Minibinder variants against a chemotaxis signal transduction protein

The target is a chemotaxis signal transduction protein from Pseudomonadota.

Target sequence: MTQEIEVLTFDLQDETFALEASIVREIMDMPIVTIVPTASKLVGGVINFRGKVIPLANLHVAFGMEAGPLTIDSRTVVIELDIDGVASFIGLRTDRVNEVTTLDLCRSEPPPSVGMRWRSEYVKCVVKQGGEFIVLPDLQNIFSIHSETTGGSLKAVA

The binder is a helical design of 88 residues.

Starting sequence: RHLKEFLAEVFGKESAQFFLDLYIDLSEILGNEHIAFSWLQRARERAEEEYGVDENGYFNASRVSEEEREELKEKFREAARETVRANQ

Modelled complex:
């Protein structure tokens, strides 16, 4: 039995990533970003998306990469996630958007535990397809508040 | 440009300070600044439902008493605290 998903692929530096096409709401040119001085480097600003204030995330930060300057290929991918019970729009800065394609999850591997430059909790899996490794990020975990320092149990320590 | 000026553009000048204050509170409670912006959208919607919009289509915080503004903010602060507790 195959487990296939439809994804939008995109690049961060020389690495190819994918996210489920079903959560993509728009692919747009890079908008004007308003800097939020107290915000994390992951989400350092906000944008106006269809009259809504949404965060702009730089996934390079989550994956230990340098974002570099914007180029002609840079795009914002607007996604909708249900984060901790709240439907949230998030803009994702990408270095390039590639295509919508189908990934075969039967060919997926868990994130490598040795030599990895990424936090494994931010990666759902890695799929080798077309001679490339495609990383599926765990966007829920990247943007979740459950690992923040808001008091509570041992699982609140991150 | 500064966050308050941006909020004035999106939520209206008369409500920019109200939403900035709420954003600061929600960011602290949630411990997650990007989630706090999603909560501001819900707060705007609730304010529009309870108090209507002005001639430009914005909730206008200056037309609501300070007590009513604080009550609305406290509803969202408490909801945020409850959400944090539920996810621990």
């Amino acid at each position: 039995m195959t487990q296939e998903i439809e994804v939008l692929t995109f690049d961060l530096q020389d690495e190819t990533f994918a996210l489920e096409a079903s959560i993509v709401r728009e692919i747009m040119d890079m908008p004007i970003v308003t800097i939020v001085p107290t915000a994390s480097k992951l989400v350092g600003g906000v944008i106006n998306f269809r009259g809504k204030v949404i965060p702009l995330a730089n996934l390079h930060v989550a994956f230990g990469m340098e974002a570099g300057p914007l180029t002609i290929d840079s795009r914002t991918v607007v996604i909708e996630l249900d984060i901790d019970g709240v439907a949230s729009f998030i803009g994702l800065r990408t270095d390039r958007v590639n295509e919508v394609t189908t990934l075969d999850l039967c060919r997926s591997e868990p994130p490598p535990s040795v030599g990895m430059r990424w936090r494994s909790e931010y990666v759902k899996c890695v799929v080798k397809q077309g001679g490339e490794f495609i990383v599926l990020p765990d966007l829920q975990n990247i943007f979740s508040i459950h690992s923040e320092t808001t008091g509570g149990s041992l699982k609140a320590v991150a | 440009r500064h966050l308050k000026e941006f909020l004035a553009e999106v939520f209206g000048k008369e409500s920019a300070q109200f939403f900035l204050d709420l954003y600061i509170d929600l960011s602290e409670i949630l411990g997650n600044e990007h989630i706090a912006f999603s909560w501001l959208q819900r707060a705007r919607e609730r304010a529009e439902e309870e108090y209507g919009v002005d001639e430009n289509g914005y909730f206008n915080a200056s037309r609501v008493s300070e007590e009513e503004r604080e009550e609305l903010k406290e509803k969202f602060r408490e909801a945020a605290r409850e959400t944090v507790r539920a996810n621990q």

The site on the target combines strand residues from V46 to P55 and I83 to I90 with nearby loops, including T34 to T38, and the stretch from F143 to L154. All structures are predicted, and each outcome rests on a computed interface score that no experiment has checked. Every step mutates the best design so far, called the reference, and is compared with it.

1. W39L shrinks a tryptophan in helix 3, whose contacts are unknown because the starting design cannot be placed reliably on the target. The predicted effect is positive, and the variant becomes the reference. L39 rests against target V86, so the smaller side chain may let the helix settle.

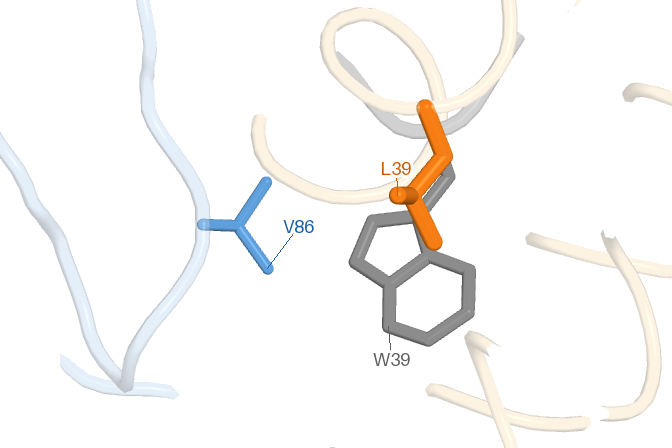
W39L beside target V86, with the old side chain in gray, the new one in orange and the target in blue. In every panel, a dashed line is a polar contact in that particular model; a bond that most other predictions lack is treated as absent in the text.

2. V10A trims a helix 1 valine that lies against target N48, G51 and V53. Computed binding goes down, and V10 stays. Alanine only grazes V53, and helix 3 gains some contacts while L39 loses target V86. The valine methyl groups probably fill space that alanine cannot.

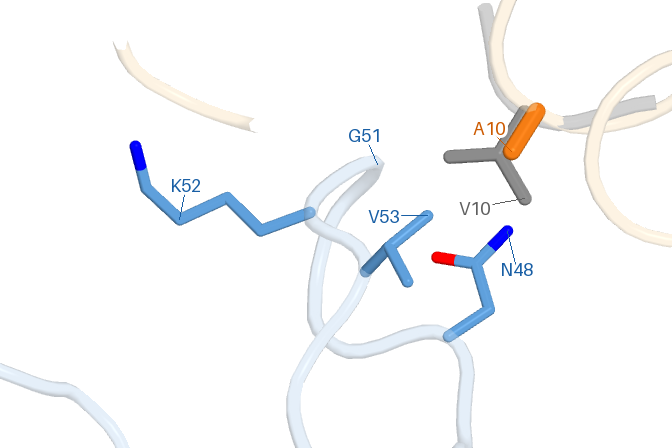
V10A with target N48, G51, K52 and V53.

3. I35M replaces a helix 3 isoleucine that contacts target I83, D84, V86 and I145. The mutation is predicted to be neutral and is not kept. Methionine retains V86 and I145, which may be enough hydrophobic contact here.

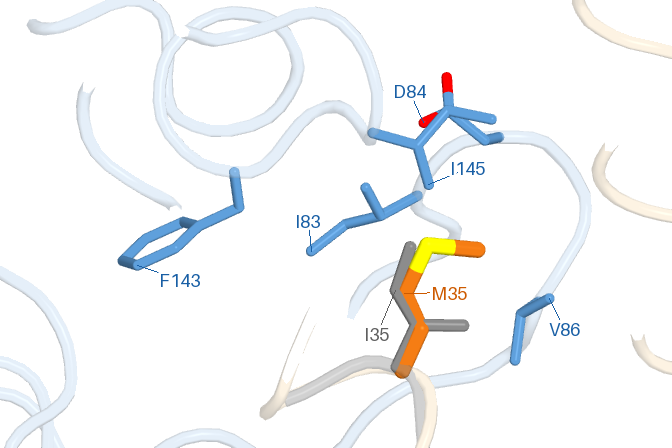
I35M among target I83, D84, V86, F143 and I145.

4. H2N+S27Y changes an N-terminal loop residue that brushes target T34 and a helix 2 serine that brushes target L154. The pair is superior by the score and is carried forward. N2 remains peripheral, while Y27 packs against target T38. Binder L3 also gains target P37, and binder Y23 hydrogen-bonds to T38. Better coverage of this loop may explain the gain, though neither mutation is tested alone.

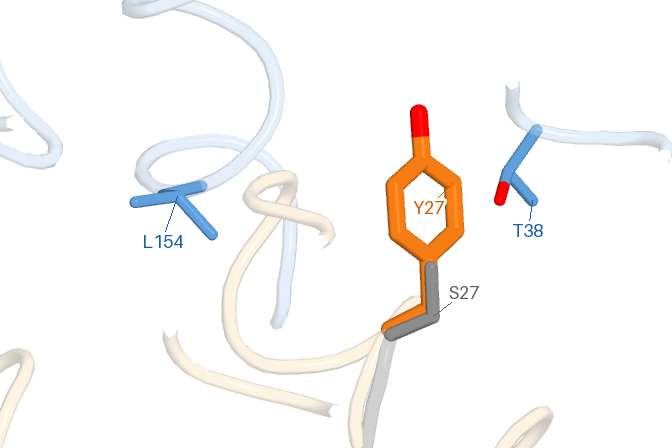
S27Y with target T38 and L154.

5. L3H puts histidine in place of a helix 1 leucine that sits on target V36 and P37. The predicted effect is strongly negative, so L3 remains. Histidine keeps only P37, binder R1 loses its hydrogen bond to target T34, and binder V10 loses target G51. A polar ring likely suits this nonpolar patch poorly.

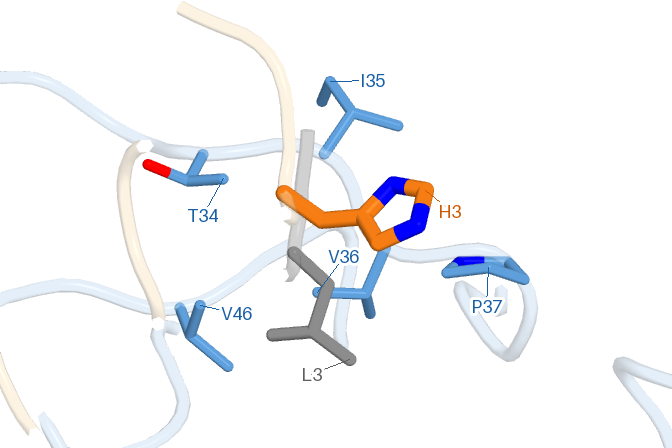
L3H near target T34, I35, V36, P37 and V46.

6. E33P alters a glutamate at the start of helix 3 that hydrogen-bonds to target S40, touches V43 and lies near the like-charged E148. Computed binding goes up, and P33 joins the reference. Proline keeps V43, which binder H34 now also meets. Binder Y27 gains target L154 and a hydrogen bond to the G152 backbone, while binder N87 loses its bond to target D84. Relief of repulsion and proline's fit at a helix start may both contribute.

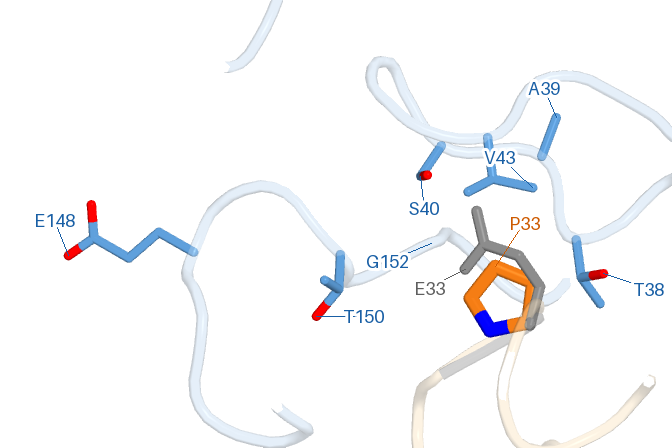
E33P with nearby target residues, including S40, V43, E148 and G152.

7. Y23T shortens a helix 2 tyrosine that both packs against and hydrogen-bonds to target T38. The variant is inferior by the score and is dropped. Threonine merely skims target L154, and contacts elsewhere are both gained and lost. It is probably too short to reach T38.

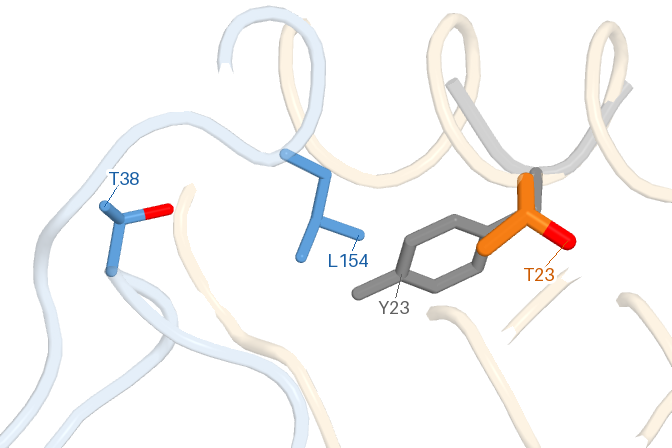
Y23T with target T38 and L154.

8. Q41N shortens a helix 3 glutamine that leans on target K52 and hydrogen-bonds to the V53 backbone. Computed binding is about level, and Q41 stays. Asparagine preserves both interactions, suggesting that either amide can serve.

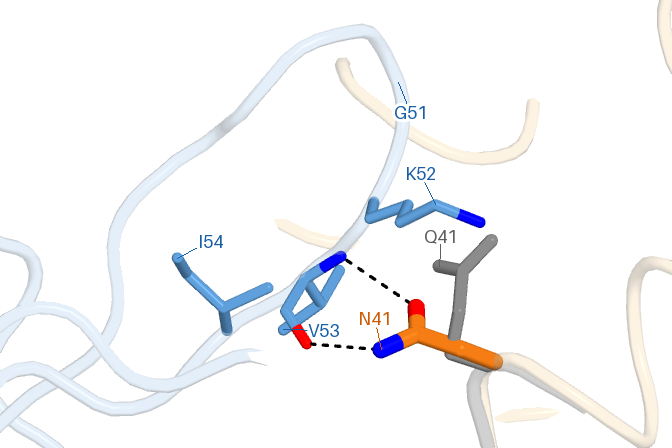
Q41N alongside target G51, K52, V53 and I54.

9. Y23Q exchanges the tyrosine on target T38 for a flexible amide. It is predicted to be strongly deleterious, and the reference stands. Glutamine finds no stable target contact, and binder Y27 loses its bond to the target G152 backbone. Together with step 7, this suggests that a polar group cannot substitute for the ring's reach and packing.

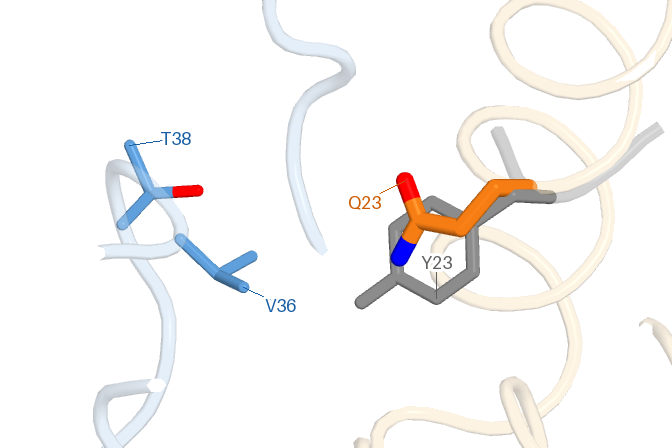
Y23Q with target V36 and T38.

10. T83N changes a helix 4 threonine in marginal contact with target D84 and V86. The predicted effect is negative, so T83 is retained. Binder N83 and N87 both gain hydrogen bonds to the D84 backbone, but N87 leaves target I145. The new bonds may not repay the lost packing.

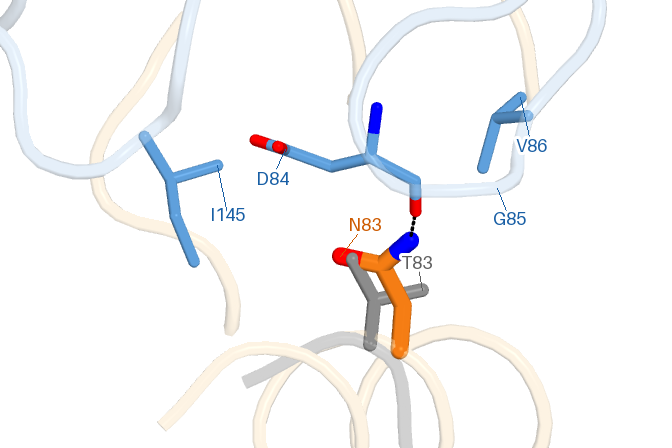
T83N near target D84, G85, V86 and I145.

11. H34I replaces a helix 3 histidine that touches target V43, P55, F143 and T150 and hydrogen-bonds to the F143 backbone. The mutation is predicted to be beneficial and enters the reference. Isoleucine gives up T150 and that bond but adds target I90, while binder N32 now bonds to the target backbone at F143 and S144. A branched hydrocarbon likely matches this hydrophobic pocket better.

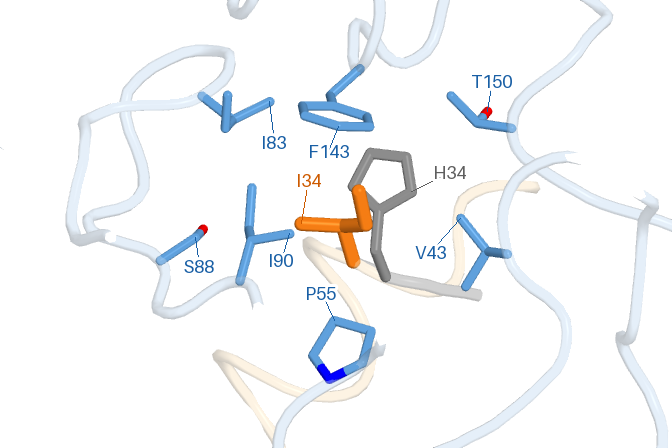
H34I among target residues including V43, P55, I90 and F143.

12. N87R changes a helix 4 asparagine that contacts target D84 and I145, with hydrogen bonds to the D84 backbone and, from its own backbone, to H146. The score hardly moves, and N87 stays. Arginine forms a salt bridge with D84 and lies against H146, apparently an even trade.

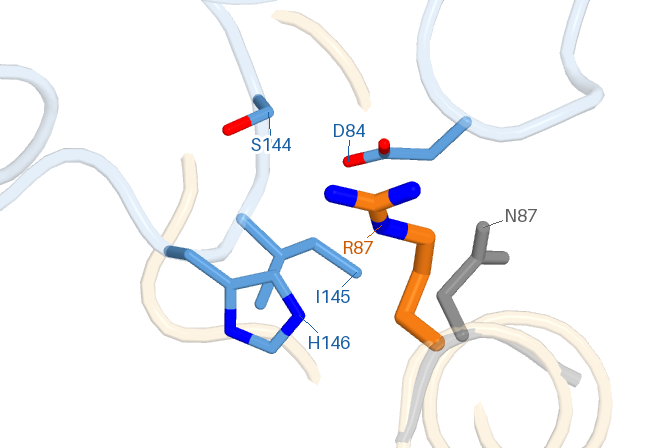
N87R with target D84, S144, I145 and H146.

13. R42Q removes the charge from a helix 3 residue that only just reaches target V86 and A87. The predicted effect is neutral, leaving the reference unchanged. Glutamine makes the same faint contacts, so this position probably contributes little.

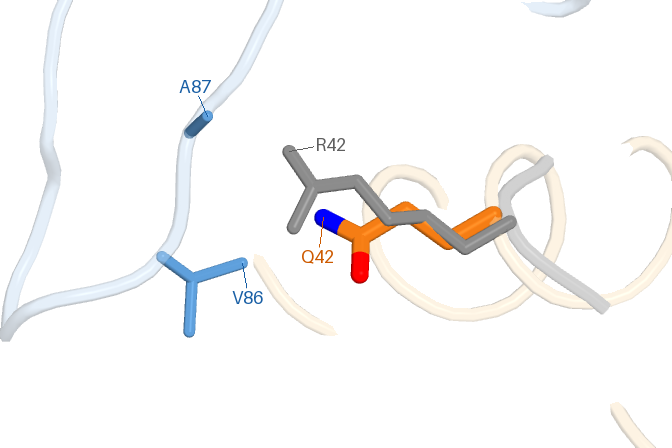
R42Q beside target V86 and A87.

14. N32D adds a charge in the loop before helix 3, where asparagine touches target I145 and hydrogen-bonds to the F143 and S144 backbone. Computed binding goes down, and N32 remains. Aspartate keeps I145 and bonds to target T150 but loses the backbone bonds, probably because it lacks the amide's hydrogen-bond donor.

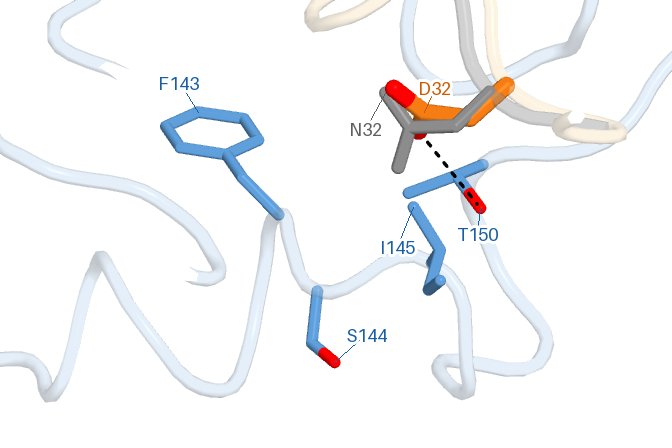
N32D with target F143, S144, I145 and T150.

15. I24Y enlarges a helix 2 residue that rests on target L154. It is predicted to be neutral and is not adopted. Tyrosine contacts target P37 and T38 instead, seemingly exchanging one patch for another of similar value.

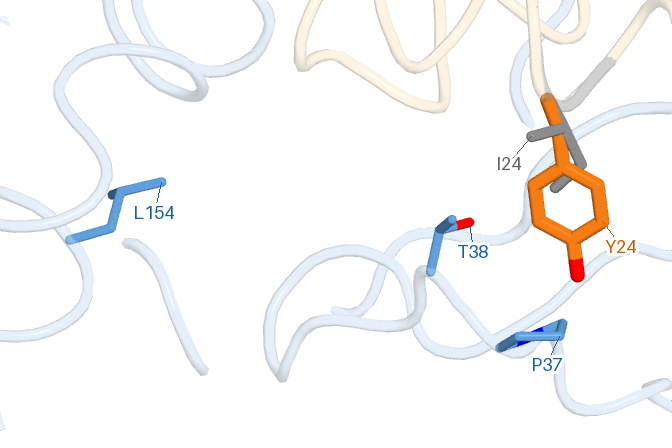
I24Y with target P37, T38 and L154.

The best design is the reference from step 11, carrying H2N+S27Y+E33P+H34I+W39L. It is far superior to the start by the score, and its interface is modelled with confidence.

Final sequence: RNLKEFLAEVFGKESAQFFLDLYIDLYEILGNPIIAFSLLQRARERAEEEYGVDENGYFNASRVSEEEREELKEKFREAARETVRANQ

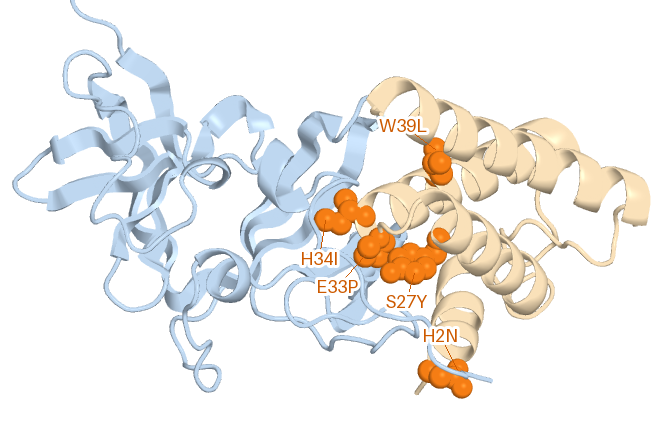
The final complex, with the target pale blue, the binder pale orange and side chains that differ from the start as orange spheres.

The predictions favor a hydrophobic center on binder helix 3. Position 34 suits an aliphatic residue facing target V43, P55, I90 and F143, position 35 accepts isoleucine or methionine, and position 39 prefers leucine to tryptophan. In helix 1, nonpolar L3 and V10 cover target V36, P37 and V53. Binder F6 and F37 also pack in this region but are untested.

Around this center, the predictions favor binder Y23 on target T38, Y27 (tested only with N2), proline at 33 and an amide at 32 that can bond to the target backbone. Binder positions 24, 41, 42 and 87 tolerate the alternatives tried. The choices to avoid are acidic residues at 32 and 33, histidine at 3 and 34, alanine at 10, smaller polar residues at 23 and asparagine at 83.